Mutating a minibinder against a Bacillaceae SRPBCC protein

The target is an SRPBCC family protein from Bacillaceae, with this sequence: MKTIEYSIVIHKPVHEVFQYVEDLSKRPNWESGVVKAKVINGNNYEKGATLQVTSKIVGKKVVAEADVVEFEENQKTECVANKPFTHIITNIYEPLSNESTRLIRKGTADPDEVKKFFKFATPMVMKMMEKNLKETSETLKEQLEKKLVD

The starting design is a minibinder of 92 residues: NAEEEIEELEEEAVDKLMKNQKKFNKQDDIIEEDYEEKVEEAGGDDEEEEKAEEEYEDAQEENYKVFEKISKKIVKKYKERVAAVLEAEAAQ

Computed backbone of the complex, before any changes:
């Protein structure tokens, strides 16, 4: 298992950052490849929920089910999925002030399982995922910070 | 130094691979939209729906072949350039 991580400062209060990032209906707006996400074992996004996330990854429609193993409002979420391969997504929220939040995003997966899914770009796939984590985090910052202008 | 050159080559290759993936995704969206329109135009006609599905599958396969060919070329060039850097370092 290897963990990639990206940290970014968003000039918004922690509750606004958490509410936007963890709103399943907003994920297609900032998370590349995501088509939709929803809770499938009830109505509440909370610890013990199971999410269904539909994505398009290199023309492949991937429907993943993820278990919410940590949900600490305005502090942390962690989800574990086993499709298309085992991976863990962790979001950590650190208030820096009343108007500024550090968002730390982590992705954990077995590089050998990732390489099997992306069989032609194997040497660089983890670097590609790391760059995607950076780009999507920067998109989140732009969307969150620009919302008040509009 | 050689480590810095190799890191720059890797970053360049990663950028090209991600750009190629984005191009693939745009084309896939077009293919899916065309399929949906043809299915709607078929109006429940089984023969026309089957034809639309075959065209969709063929277009998806072609899009993936182009994506795969370009991605493999990017990786091959990266490996060749890394080998050249290492060969030059060893000749010192």
């Amino acid at each position: 298992m290897k963990t990639i991580e990206y940290s970014i400062v968003i000039h918004k209060p922690v509750h606004e950052v958490f509410q936007y990032v963890e709103d399943l209906s907003k994920r297609p707006n900032w998370e590349s490849g995501v088509v939709k996400a929803k809770v499938i074992n009830g109505n509440n996004y909370e610890k013990g929920a199971t999410l269904q996330v539909t994505s398009k990854i290199v023309g492949k429609k991937v429907v993943a089910e993820a278990d919410v193993v940590e949900f600490e409002e305005n502090q942390k979420t962690e989800c574990v999925a086993n499709k298309p391969f085992t991976h863990i997504i962790t979001n950590i929220y650190e208030p820096l002030s009343n108007e500024s939040t550090r968002l730390i995003r982590k992705g954990t997966a077995d590089p050998d399982e990732v390489k099997k899914f992306f069989k032609f770009a194997t040497p660089m796939v983890m670097k590609m995922m790391e760059k995607n984590l950076k780009e999507t985090s920067e998109t989140l910052k732009e969307q969150l910070e620009k919302k008040l202008v509009d | 130094n050689a480590e810095e050159e190799i890191e720059e080559l890797e970053e360049e290759a990663v950028d090209k691979l991600m750009k190629n993936q984005k191009k693939f995704n745009k084309q896939d969206d077009i293919i899916e939209e065309d399929y949906e329109e043809k299915v709607e135009e078929a109006g429940g006609d089984d023969e026309e729906e089957e034809k639309a599905e075959e065209e969709y599958e063929d277009a998806q396969e072609e899009n993936y072949k182009v994506f795969e060919k370009i991605s493999k070329k990017i990786v091959k060039k990266y490996k060749e350039r890394v080998a050249a850097v290492l060969e030059a370092e060893a000749a010192q």

The site on the target has two parts. One runs from Lys56 to Lys61, where two strands flank a loop containing Val58 and Gly59. The other comprises Phe120, in a loop, and a helical stretch bearing Met124, Lys127, Met128 and Lys131. Two binder helices face this mixture of oily and positively charged side chains. All structures and changes in binding described here come from computer prediction, and none has been measured at the bench.

The first step is Ser71Phe, in the binder's second helix, where the small serine touches the target's Phe120. The predicted effect is positive, and the mutant becomes the working design, against which the next mutation is judged. The new ring reaches target residues Val58, Phe120 and Met128, while the binder's Gln21 gains a hydrogen bond to the Val58 backbone and a contact with Met128. A large nonpolar side chain probably fills space between the two parts of the site.

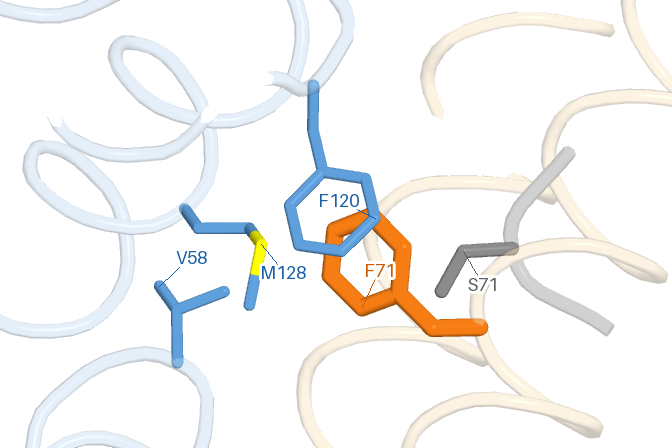
Ser71Phe, with the old side chain in gray, the new one in orange, and target residues Val58, Phe120 and Met128 in blue. Here and below, any dashes link polar atoms that lie close in one sampled model; only those that persist from model to model count as bonds in the text.

Next, Phe24His changes a ring in the first helix that lies against the target's Gly59. The calculation favors it, and it joins the working design. Histidine keeps the contact and adds a hydrogen bond to the Gly59 backbone. Glycine leaves its backbone accessible, which may be why a polar ring suits this spot.

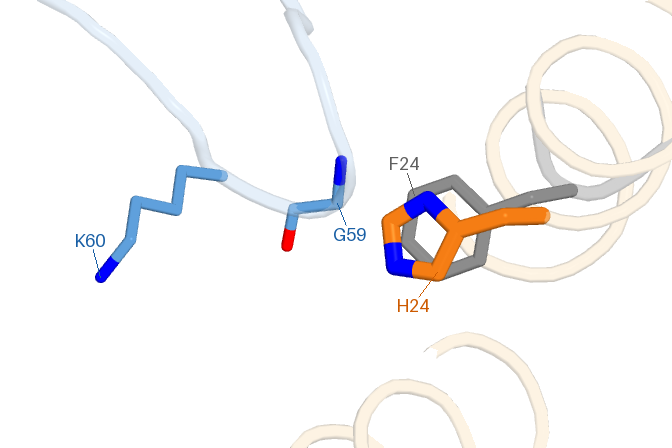
Phe24His beside target residues Gly59 and Lys60.

Further along that helix, Asp29Gly removes a side chain that forms a salt bridge with the target's Lys56. This is expected to hurt, so aspartate stays. Glycine hardly reaches the lysine, and its flexibility may also destabilize the helix.

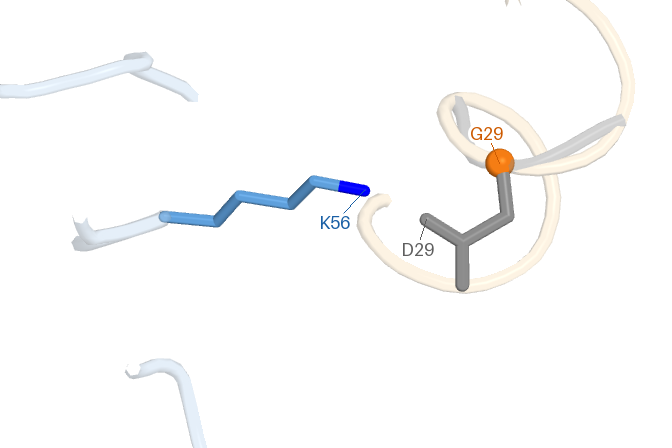
Asp29Gly and the target's Lys56.

The binder's Asn25 rests against the same lysine and hydrogen bonds to its backbone. With Asn25Asp, the design is predicted to bind much more weakly. Aspartate has nearly the same shape, yet makes almost no contact with Lys56. A likely reason is that the amide can donate a hydrogen bond and the carboxylate cannot.

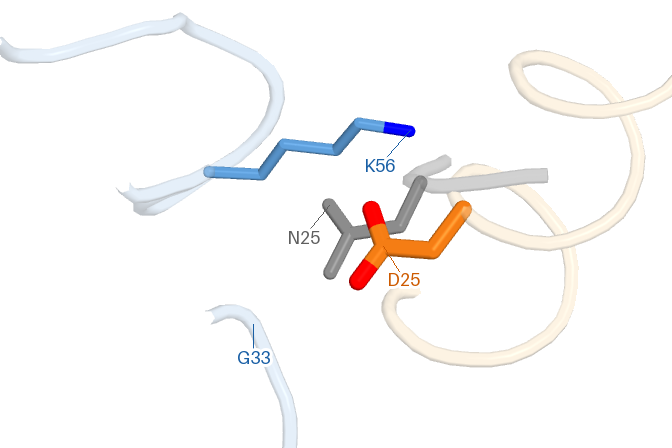
Asn25Asp near target residues Gly33 and Lys56.

Asn25Tyr replaces that same backbone-binding amide with a large aromatic group. The calculation strongly disfavors it, and asparagine is retained. Tyrosine touches the target's Gly33 instead of Lys56, and the binder's Gln21 loses its hydrogen bond, although some contacts appear elsewhere. Both replacements give up the bond to the Lys56 backbone, suggesting that it matters.

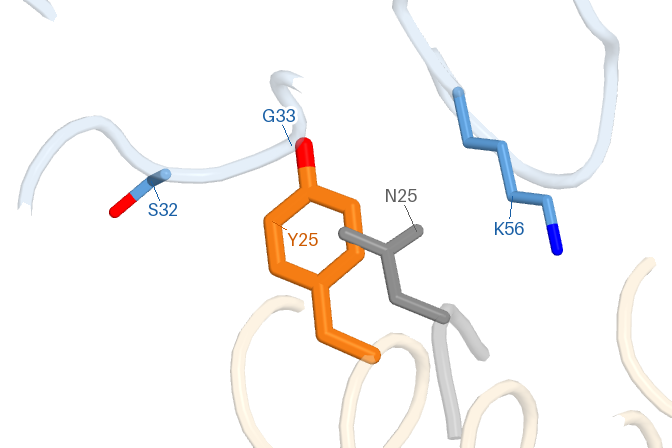
Asn25Tyr with target residues Ser32, Gly33 and Lys56.

Earlier in the first helix, Glu10Phe replaces a salt bridge partner of the target's Lys127. The predicted effect is negative. The ring lies against target residues Pro123, Met124 and Lys127, but the charge pair is gone, as are several distant contacts, including the hydrogen bond from the binder's Asn25. Extra nonpolar contact apparently does not repay these losses.

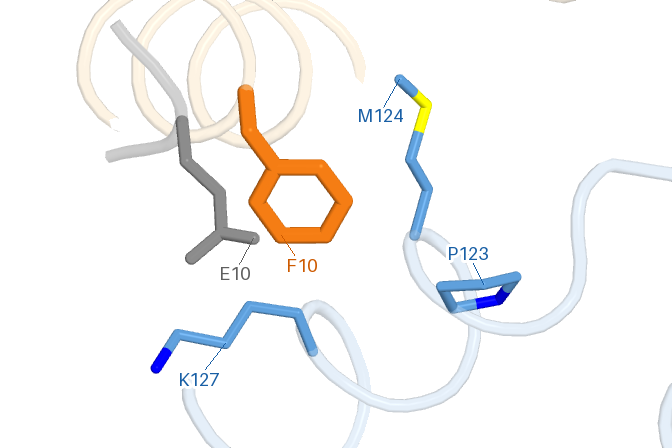
Glu10Phe facing target residues Pro123, Met124 and Lys127.

Leu17Ser alters a first-helix residue that nestles against the target's Met124 and Met128. It is predicted to diminish binding greatly. Serine touches only Met128, and the binder loses the Glu10 salt bridge and the Asn25 hydrogen bond. A small polar group probably leaves the oily methionines poorly covered.

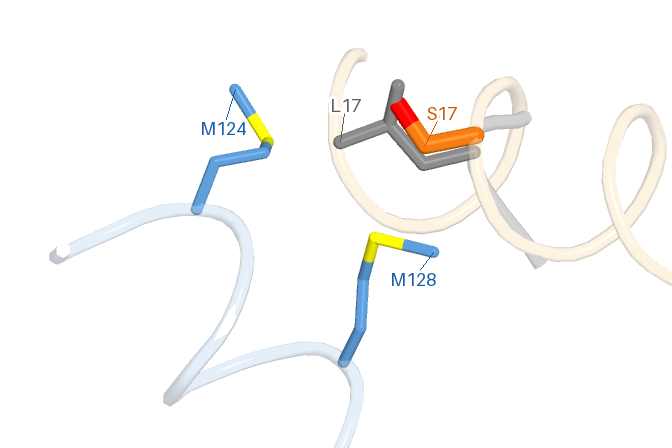
Leu17Ser opposite target residues Met124 and Met128.

One position along, Met18Ala shortens a side chain that spans the target's Met128, Lys131 and Asn132. The predicted effect is strongly negative. Alanine makes no lasting contact with the target, and the Glu10 salt bridge and Asn25 hydrogen bond again disappear. Methionine's reach seems to help seat the whole helix.

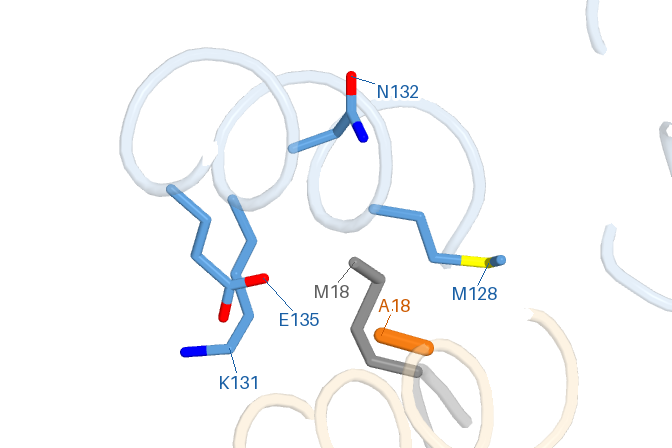
Met18Ala with target residues Met128, Lys131, Asn132 and Glu135.

Lys79Glu reverses a charge in the second helix, at a residue with no consistent contact with the target. The mutant is predicted to bind more tightly and becomes the working design. Glutamate makes no such contact either, so contacts do not explain the gain. A more negative binder might suit this lysine-rich site, but that is conjecture.

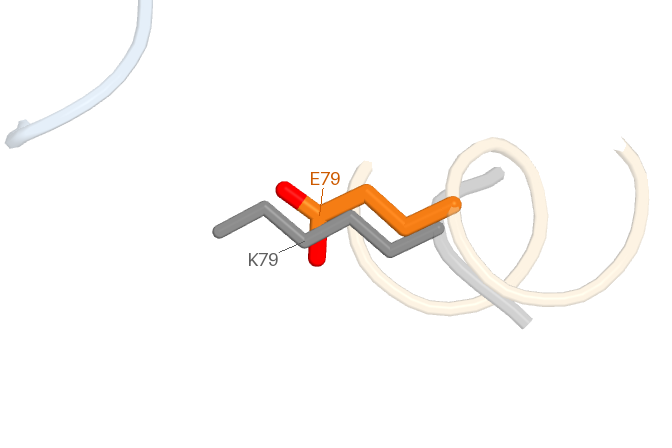
Lys79Glu, with no target residue near enough to be shown.

Back in the first helix, Val14Phe enlarges a residue lying against the target's Lys127 and Lys131. This is expected to hurt badly. The calculation finds no reliable placement for the binder, so there are no new contacts to interpret. The ring may simply be too bulky for the space.

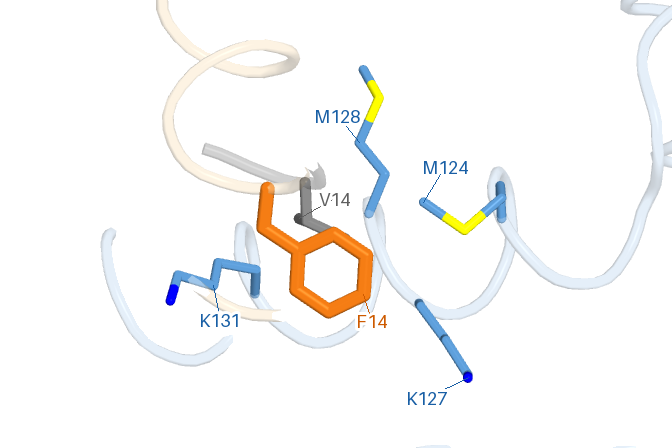
Val14Phe and target residues Met124, Lys127, Met128 and Lys131.

Phe67Arg puts a positive charge in the second helix, in place of a ring touching the target's Val58, Gly59 and Phe120. It is heavily disfavored by the calculation. Arginine keeps only the Val58 contact, and the binder's Gln21 loses its hold on Val58 and Met128. A nonpolar ring probably bridges the two target loops better than a flexible, charged chain.

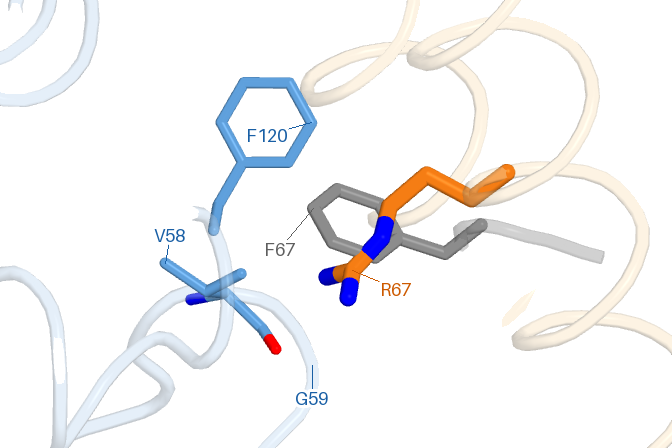
Phe67Arg beside target residues Val58, Gly59 and Phe120.

Leu17Val returns to the leucine that meets the target's Met124 and Met128, this time keeping it nonpolar. Much weaker binding is predicted. Like serine, valine reaches only Met128, and the binder's Phe67 and Glu68 lose touch with the target's Phe120. Oiliness alone appears insufficient without leucine's length.

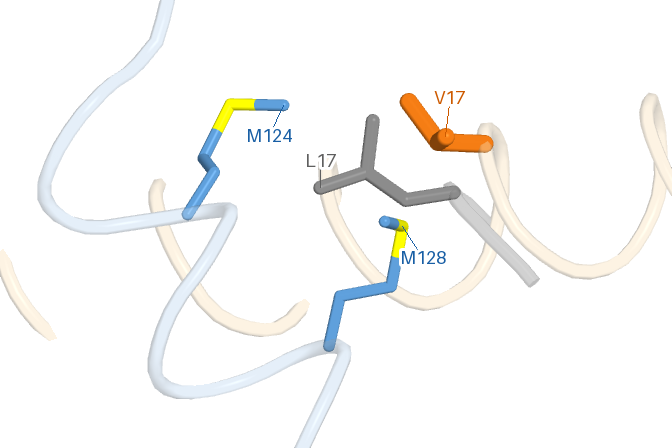
Leu17Val facing target residues Met124 and Met128.

Phe71Tyr adds a hydroxyl to the ring introduced in the first step, which in the working design touches the target's Phe120, Thr122 and Met128. The mutation is predicted to diminish binding sharply. Tyrosine stays against Phe120 and even hydrogen bonds to its backbone, but leaves Thr122 and Met128. Satisfying the hydroxyl may draw the ring out of a more valuable packing position.

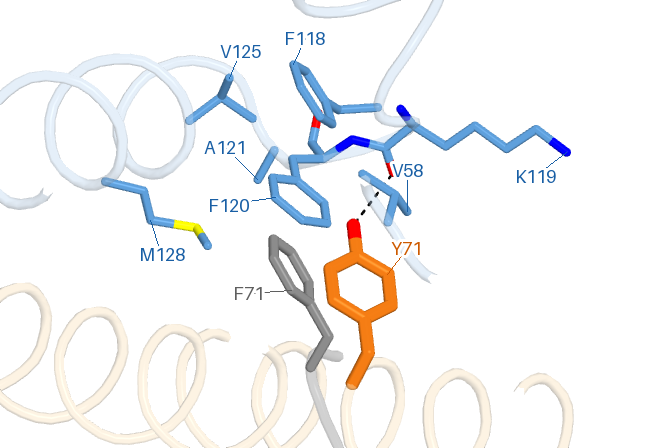
Phe71Tyr among target residues including Val58, Phe120, Val125 and Met128.

Leu17Phe places a larger nonpolar group where leucine contacts the two target methionines. The predicted effect is large and negative. The ring touches the target's Phe120 and Met128 but not Met124, while the binder's Met18 and Gln21 lose contact with Met128. All three replacements at position 17 lose its contact with Met124, which suggests that leucine's particular shape is what fits.

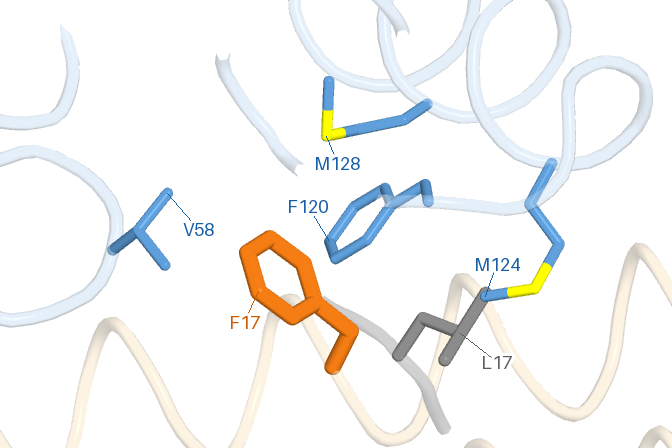
Leu17Phe with target residues Val58, Phe120, Met124 and Met128.

Asp28Tyr exchanges a first-helix acid that both lies against the target's Lys56 and pairs with its charge. The calculation disfavors the change. Tyrosine still touches the lysine, but the salt bridge is lost, along with the bonds that the binder's Asn25 and Glu32 make to Lys56. These residues seem to hold it as a group.

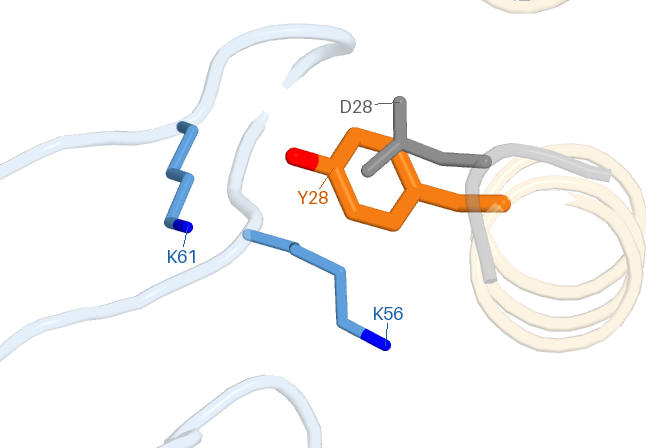
Asp28Tyr near target residues Lys56 and Lys61.

The best design carries Ser71Phe, Phe24His and Lys79Glu. It is predicted to bind much more tightly than the starting design, and its interface is modelled with confidence. Its sequence is: NAEEEIEELEEEAVDKLMKNQKKHNKQDDIIEEDYEEKVEEAGGDDEEEEKAEEEYEDAQEENYKVFEKIFKKIVKKYEERVAAVLEAEAAQ

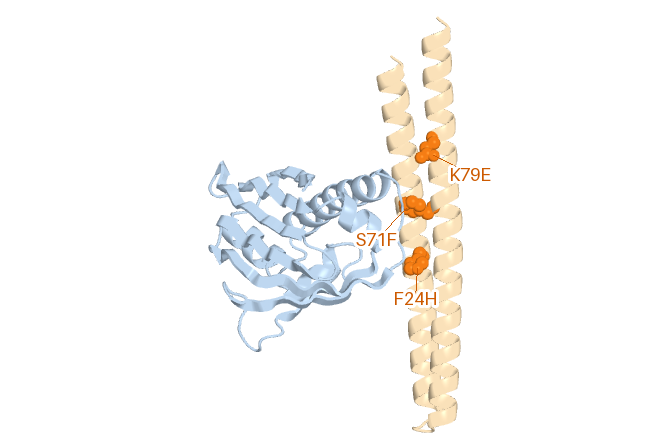
The final complex, with the target in pale blue, the binder in pale orange and the mutated side chains as orange spheres.

Against this target, the predictions favor a closely fitted nonpolar center. On the binder, that means leucine at 17 against the target's Met124 and Met128, a long methionine at 18, and phenylalanines at 67 and 71 around the target's Phe120, with a compact valine at 14. Beside this center, they favor hydrogen bonds from the binder's Gln21, His24 and Asn25 to the target backbone at Val58, Gly59 and Lys56, respectively. Acidic binder residues at 10, 15, 28, 29 and 32 meet the surrounding target lysines, and glutamate is preferred to lysine at 79 without a direct contact.

The calculations argue against shrinking or enlarging the central side chains of the first helix, making the two phenylalanines more polar, replacing the Asn25 amide, or trading a salt bridge for a ring or a glycine. An added contact or hydrogen bond is most promising when the existing ones survive alongside it.